# Mutations in a minibinder designed against rubrerythrin

Rubrerythrin target sequence: MKFKGSKTEKCLLAAFAGESQARNRYTFFASVAKKEGYEQISAIFQKTADEEKEHGKLFFKQLKGGAAEIVAAYPAGMIGTTRDNLLAAAEGEKHEWDTLYPDFAGVAEEEGFTEIAHLFRQVATVEAHHEQRYRKLLAAMVQGTVFARDTPTLWYCRNCGHVHEGREAPEKCQVCDHPQAYFELFCENY

Starting binder sequence: GIEIRGDLTSEQFLELMASVGSPLPPDEDEEDPENLEIRIIAKFEDPDDPDEAEALYDEVWSR

The two are predicted to dock like this:
């Protein structure tokens, strides 16, 4: 099968456009989260935006040179509260991993582009993690547990590194005076 | 909706995609959010060499 003009080429261009859109949206969601007092959630939106940027690069690199035509449409979406944005992000990630990229992988497989089909399937597994990430943050907001837990817990100040033990993150860091917005659960990932 | 049309170099296309943001929240009374859509209809010249494509991508997205 010839790649130029294939359905697979169109799938790659659509995926690239979608990843670019998602990356940009998540930077705006990060800005809202910061303004609303959720510095960790803001950082997580930024990190996820960087991951979508990498996905865009992976798809862009599959193009085989020469002239290409993109015809893509996607909802502009609304920027709402952080709670609204977490839900919108989770729903978009779910659509990508459970429908869009499996369908694109199927098209690529049918046309004999097995490496590209594999790429779509691999990226889909990452998008499933993105959905889970956003839904866990959304659940914390709905349950009122972003800054409070049922048992004494270690709270880490993202600004200065102070660690506070308690059921609630402090309203203000006792070391640097930064507000509660800067606290997250203390976790060592090494 | 918003429609973007053009014949672009690879660099111009990447710049477009790196700069296309989410729309501002609509006025409560003025727009139907369900009808806000971005459509991109463009032709561009993709680099033949995957290493050149990656280098251009990285350069544009680092701006």
């Amino acid at each position: 099968m010839k790649f130029k003009g294939s359905k697979t080429e169109k799938c790659l261009l659509a995926a690239f456009a979608g990843e670019s859109q998602a990356r940009n949206r998540y930077t705006f969601f990060a800005s809202v989260a910061k303004k609303e007092g959720y510095e960790q959630i803001s950082a997580i939106f930024q990190k996820t935006a960087d991951e979508e940027k990498e996905h865009g690069k992976l798809f862009f690199k599959q193009l085989k040179g020469g002239a290409a035509e993109i015809v893509a449409a996607y909802p502009a979406g609304m920027i709402g509260t952080t709670r609204d944005n977490l839900l919108a992000a989770a729903e978009g990630e779910k659509h990508e991993w459970d429908t869009l990229y499996p369908d694109f992988a199927g098209v690529a497989e049918e046309e004999g582009f097995t490496e590209i089909a594999h790429l779509f399937r691999q990226v889909a597994t990452v998008e499933a993690h993105h959905e889970q990430r956003y839904r866990k943050l959304l659940a914390a907001m709905v349950q009122g547990t972003v800054f409070a837990r049922d048992t004494p817990t270690l709270w880490y100040c993202r600004n200065c590194g102070h660690v506070h033990e308690g059921r609630e993150a402090p309203e203000k860091c006792q070391v640097c005076d930064h507000p509660q917005a800067y606290f997250e659960l203390f976790c060592e990932n090494y | 909706g918003i429609e973007i049309r053009g014949d672009l170099t690879s660099e111009q296309f990447l710049e477009l995609m790196a700069s296309v943001g989410s729309p501002l929240p609509p006025d409560e009374d003025e727009e139907d959010p369900e009808n806000l859509e971005i459509r991109i209809i463009a032709k561009f010249e993709d680099p033949d060499d995957p290493d050149e494509a990656e280098a251009l991508y990285d350069e544009v997205w680092s701006r």

All structures and outcomes here were predicted by computation, and none was measured in an assay.

## Step 1: S22→Q, I38→A

Binder loop residue S22 lay against target F28 and I79, while strand residue I38 packed and paired backbones with target Y74. With both mutations, predicted binding was far down on the starting design, which remained the running best. The variant could not be placed reliably on the target, leaving the cause unresolved.

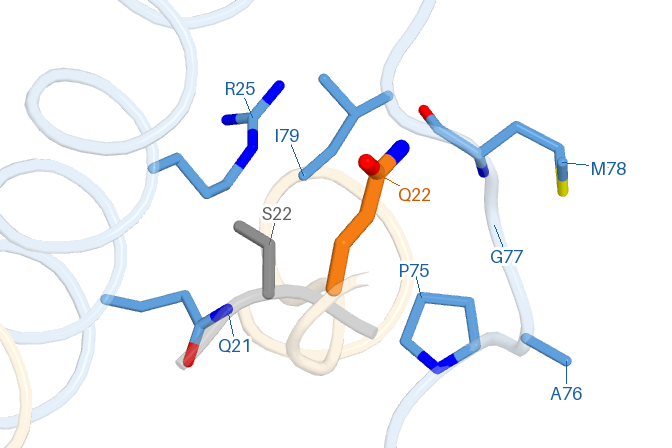
S22→Q near target Q21, R25 and P75 to I79, with the old side chain gray, the new one orange and target residues blue. In every panel, a dashed line is a polar contact in that particular model; the text follows the consensus of the predictions, so the two can differ.

## Step 2: P26→A, R39→P, D48→E, D58→N

Binder P26 touched target M78, R39 grazed A72 and A73, D48 hydrogen-bonded to the G66 backbone, and D58 formed a salt bridge with K57. The variant was predicted to be far less able to bind and was dropped. No dependable complex emerged. Proline may have distorted the strand and asparagine lacks the salt bridge's charge, but neither effect was isolated.

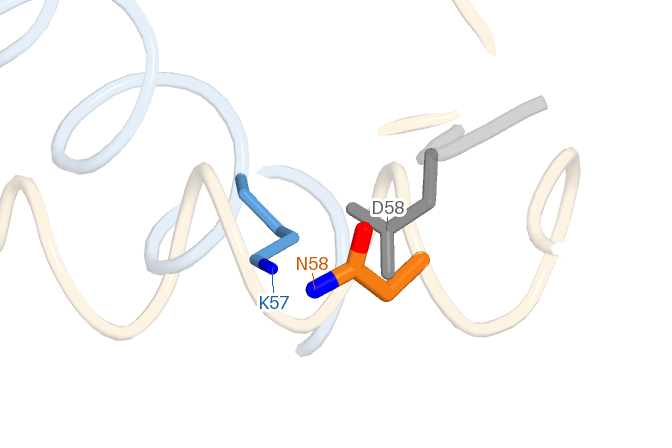
D58→N beside target K57, with the variant laid onto the earlier pose.

## Step 3: D46→T, A53→L

Binder loop residue D46 contacted target L63 and hydrogen-bonded to G65 and G66; A53, in the binder's second helix, touched target F60. Following the mutations, the modelled complex was about equally stable, and the running best stood. L53 also reached target K61 and L63, while T46 lost L63, so gains and losses may have cancelled.

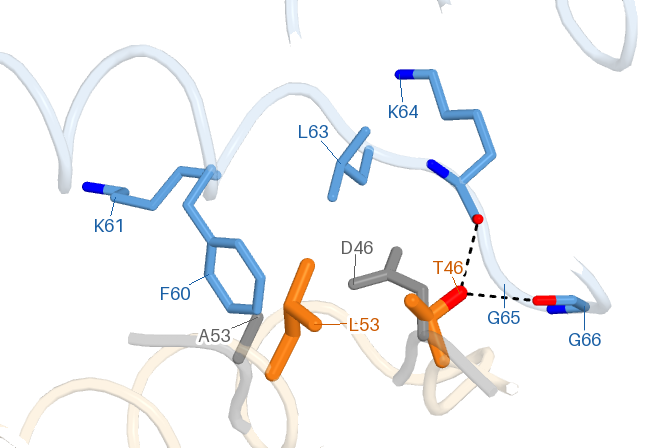
D46→T and A53→L beside target F60, K61 and L63 to G66.

## Step 4: P23→Y, I40→W

Binder loop residue P23 rested on target A76, and strand residue I40 paired backbones with A72 and touched Y74. Carrying these mutations, the binder was expected to attach less firmly, and neither was kept. Its placement was uncertain; either large ring may have crowded the interface.

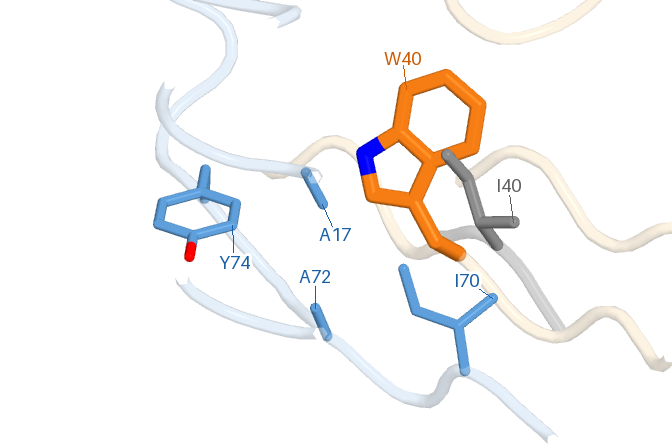
I40→W among target A17, I70, A72 and Y74.

## Step 5: F13→M

F13, in the binder's first helix, packed against target F16, F60 and I70. With methionine there, predicted binding rose, giving a new running best. Of those partners M13 retained only I70, which binder F44 now also reached. The flexible side chain may have let neighbouring hydrophobic groups settle better.

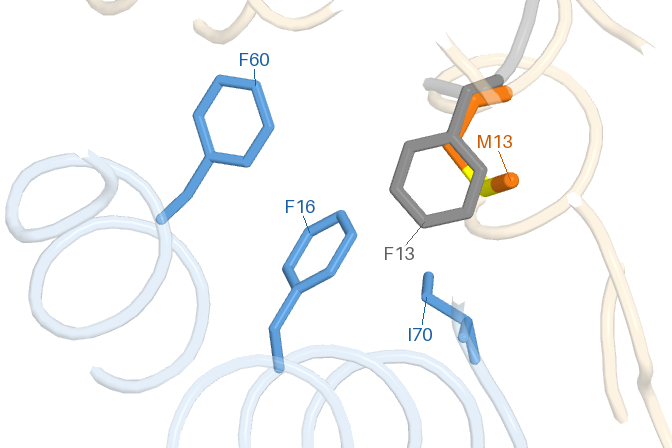
F13→M beside target F16, F60 and I70.

## Step 6: S22→D, K43→L

Binder S22 touched target F28, and strand residue K43 lay against target E69. The variant was predicted to be less able to bind and was discarded. Both contacts persisted and binder E45 gained contact with target A67, so the contacts did not explain the decline. Removing a positive charge beside E69 may have contributed.

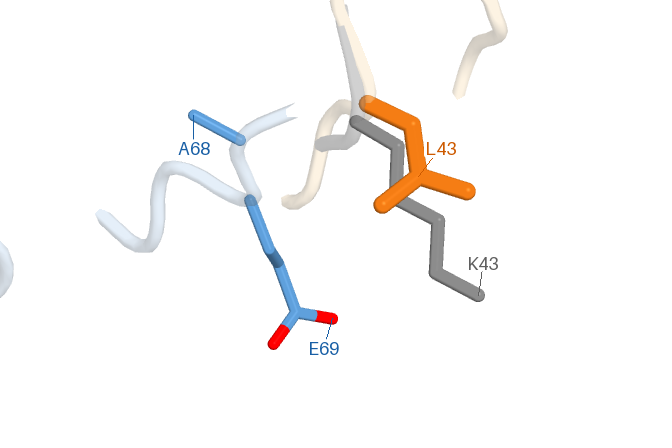
K43→L beside target A68 and E69.

## Step 7: Y57→F, W61→F

In the binder's second helix, Y57 lay against target F16, G56, K57 and F60 and hydrogen-bonded to the K53 and K57 backbones; W61 touched target S20, R23 and K53. Following the mutations, the modelled complex was more stable, and both were carried forward. F57 lost the hydrogen bonds but added packing against K53, while F61 kept R23 and K53 and gained a backbone hydrogen bond to R23. Plain nonpolar rings apparently suited this helical surface, although neither mutation was tested alone.

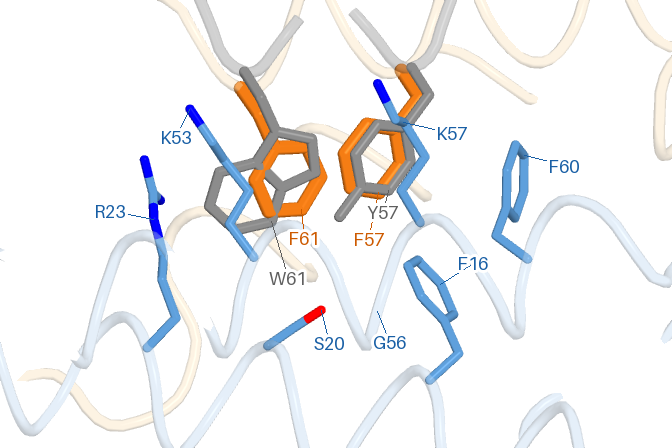
Y57→F and W61→F against target F16, R23, K53, K57 and F60.

## Step 8: E37→I, R39→N, E45→D, D48→P

On the binder strand, E37 touched target A73, R39 grazed A72 and A73, and E45 touched G66 and hydrogen-bonded to the A67 backbone. Binder loop residue D48 bonded to target G66. Carrying these mutations, the binder was expected to attach far less firmly, and the set was dropped. I37 and N39 preserved their contacts, but D45 and P48 only brushed the target, suggesting that the lost hydrogen bonds mattered.

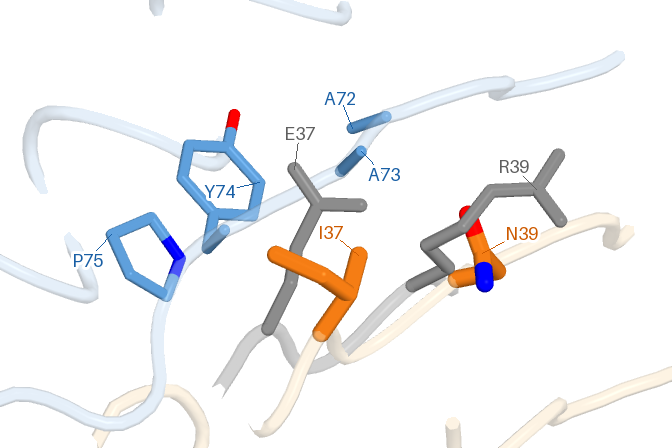
E37→I and R39→N alongside target A72 to P75.

## Step 9: S19→N, E37→I, D46→L

Binder S19, in the first helix, grazed target N24; E37 touched A73, and D46 met L63, G65 and G66. With these mutations, predicted binding went up, and the variant became the running best. N19 remained peripheral, I37 packed against target Y74 and P75, and L46 added F60 while keeping the backbone bond to G66. Replacing acids with nonpolar side chains beside hydrophobic target residues plausibly helped.

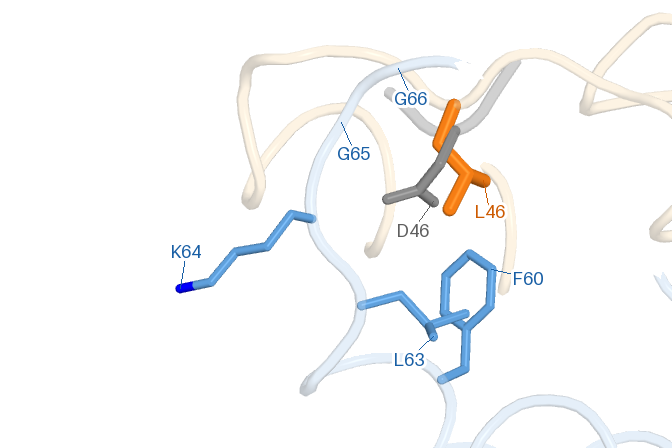
D46→L beside target F60 and L63 to G66.

## Step 10: V20→L, S22→K, L36→P, I38→A

In the binder's loops, V20 contacted target S20, Q21, N24 and Y74, S22 touched F28, and L36 paired backbones with A76. Binder I38 paired with target Y74 and touched A76. The variant was predicted to be better able to bind and became the running best. L20 traded target S20 for A17, K22 made only glancing contact, and P36 and A38 kept their backbone bonds. Binder L24 gained a backbone pairing with A76, so the set may have seated the loop better.

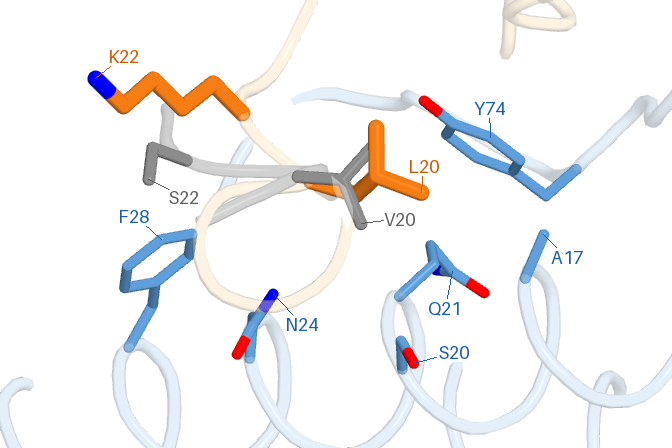
V20→L and S22→K near target A17, Q21, N24, F28 and Y74.

## Step 11: K22→I

Binder K22 only skimmed target F28 and A76. Following the mutation, the modelled complex was far less stable, and lysine stayed. I22 met target K10, outside the usual site, while binder M13 lost target I70 and M17 lost its bond to N24. A branched hydrophobic residue here may have encouraged a different, poorer arrangement.

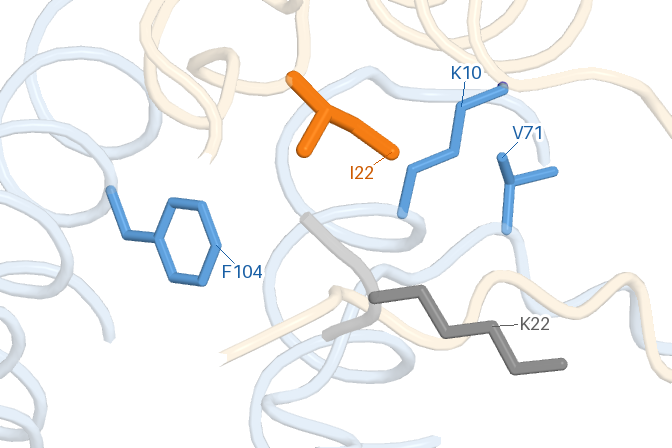
K22→I near target K10, V71 and F104, with the old binder laid onto the new pose.

## Step 12: L14→M, L20→I, I40→M, F44→Y

Binder L14, in the first helix, touched target F16 and F60; L20 met A17, Q21, N24 and Y74. On the strand, I40 paired with target A72, and F44 lay against L13 and A68 to I70. Carrying these mutations, the binder was expected to attach far less firmly, and none was kept. No reliable placement was found. Reshaping several hydrophobic contacts together may have spoiled the fit.

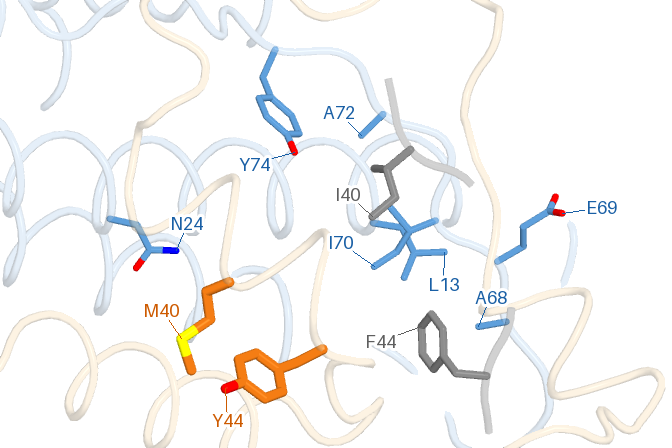
F44→Y and I40→M near target L13, A68 to I70, A72 and Y74, with the variant laid onto the earlier pose.

## Step 13: L46→N

Binder L46 packed against target F60, L63 and G65 and paired backbones with G66. With asparagine there, predicted binding fell sharply, so leucine was retained. The binder's position was uncertain. Lost hydrophobic packing was a likely but partial explanation, since polar aspartate and threonine had been tolerated here in earlier designs.

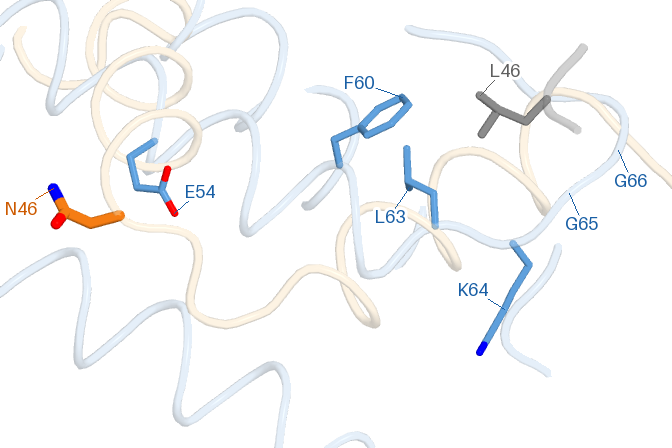
L46→N near target F60 and L63 to G66, with the variant laid onto the earlier pose.

## Step 14: K22→T, L24→R, I41→L

Binder K22 skimmed target F28 and A76, loop residue L24 packed and paired with A76, and strand residue I41 touched E69 and V71. The variant was predicted to be about as able to bind, leaving the running best unchanged. T22 and L41 made only light contact, and R24 kept just the backbone bond, suggesting that the lost side-chain packing contributed little.

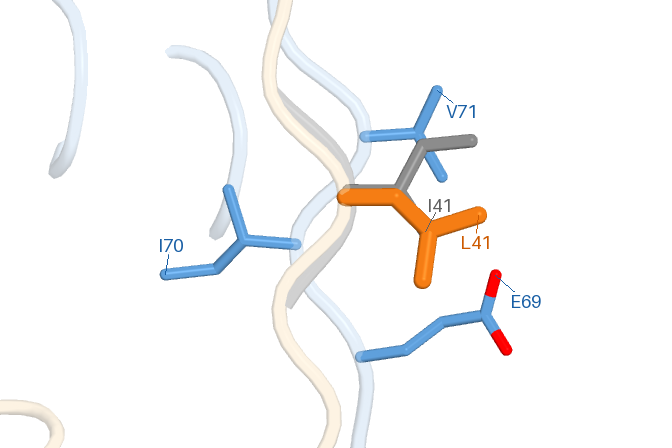
I41→L beside target E69, I70 and V71.

## Step 15: L24→Y, I41→R, F57→Y

Binder L24 engaged target A76, I41 touched E69 and V71, and F57 lay among F16, K53, G56, K57 and F60. Following the mutations, the modelled complex was far less stable, and the variant was dropped. No trustworthy structure was available to explain this. Restoring the hydroxyl at position 57 partly reversed step 7, but tyrosine had been accommodated there before, so the other mutations may have contributed.

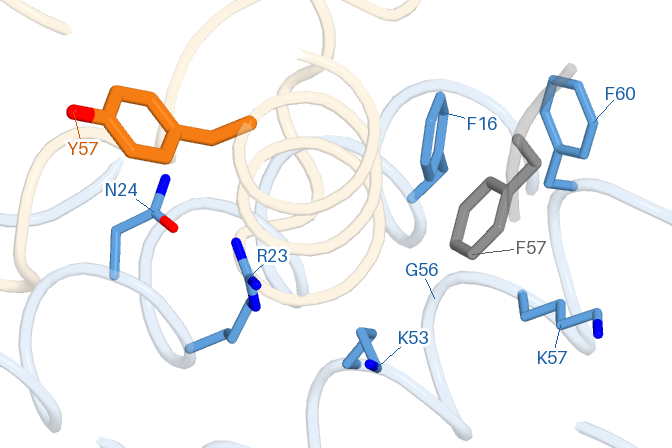
F57→Y near target F16, K53, G56, K57 and F60, with the variant laid onto the earlier pose.

## Step 16: I37→E

Binder I37 rested against target A73 and Y74. Carrying glutamate again, the binder was expected to attach less firmly, so isoleucine stayed. E37 merely brushed target A73, Y74 and A76, and binder P36 lost its packing against A76. This isolated reversal suggested a preference for a nonpolar side chain here and pointed to the other mutations for the loss in step 8.

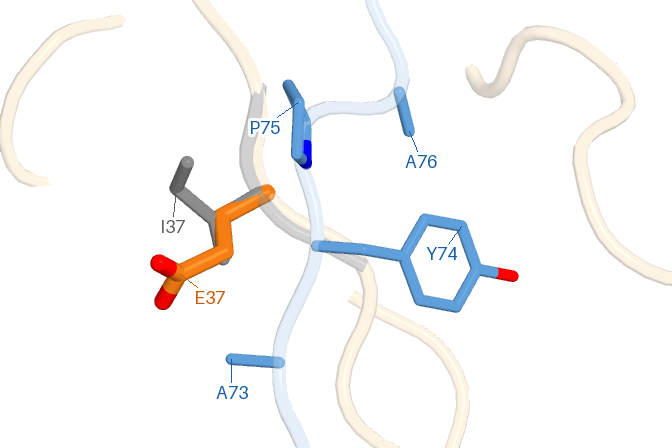
I37→E alongside target A73 to A76.

## Step 17: F44→K

Binder F44 packed against target L13, A68, E69 and I70 and paired backbones with A68. With lysine there, predicted binding was far below that of the running best, which was retained. The variant could not be positioned with confidence. A flexible, charged side chain probably could not replace the ring in this largely hydrophobic patch.

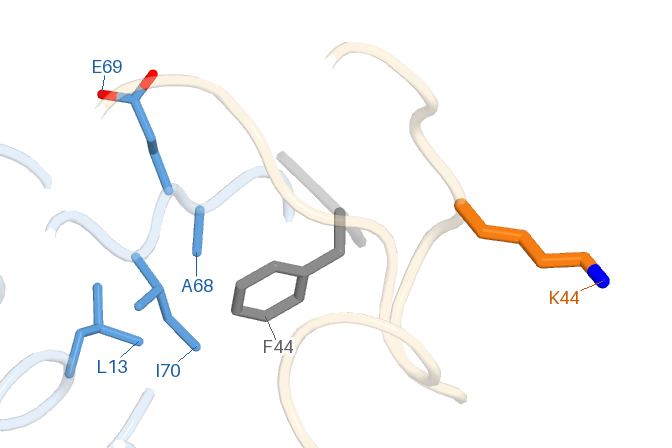
F44→K near target L13 and A68 to I70, with the variant laid onto the earlier pose.

## Step 18: A18→M

A18, in the binder's first helix, hydrogen-bonded through its backbone to target N24. The variant was predicted to be roughly as able to bind and was not adopted. M18 kept that bond and reached target R23, but binder F61 lost its bond to R23, possibly offsetting the gain.

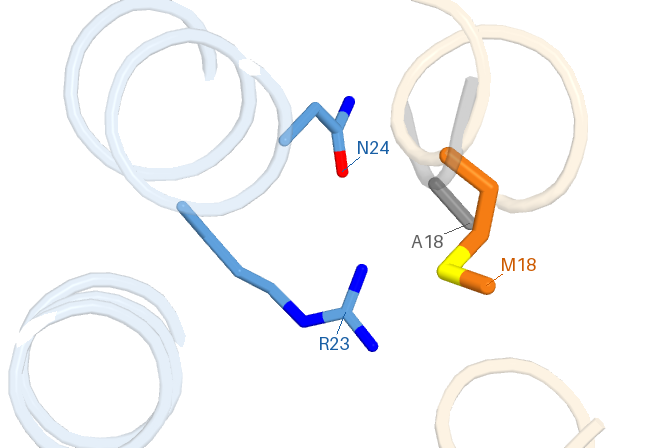
A18→M beside target R23 and N24.

## Final design and target preferences

The best design came from step 10 and combined the mutations of steps 5, 7, 9 and 10. It was predicted to bind far better than the starting design, with a confidently modelled interface.

Final binder sequence: GIEIRGDLTSEQMLELMANLGKPLPPDEDEEDPENPIARIIAKFELPDDPDEAEALFDEVFSR

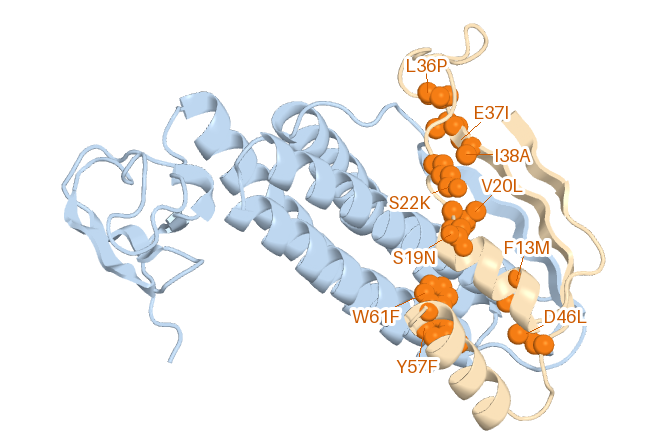
The final complex, with the target pale blue, the binder pale orange and side chains that differ from the start as orange spheres.

The predictions favored a binder whose residues 36 to 46 paired backbones with target G66 to A76. Along this stretch, single mutations supported nonpolar isoleucine at binder position 37 against target A73 and Y74, phenylalanine at 44 against L13 and I70, and leucine at 46 against F60 and L63.

Against the target helices, the predictions favored flexible methionine at binder position 13 and, as parts of combined changes, leucine at 20 and phenylalanine at 57 and 61. Binder L14 and M17 added hydrophobic cover over target F16, and acidic E54 and D58 formed salt bridges with target K57, with E54 also reaching K61; none of these was varied alone.

The predictions disfavored glutamate at binder position 37, lysine at 44, asparagine at 46 and isoleucine at 22. Proline at 39, large rings at 23 and 40, and the changes to D45 and P48 also warranted caution, although each appeared only alongside other mutations.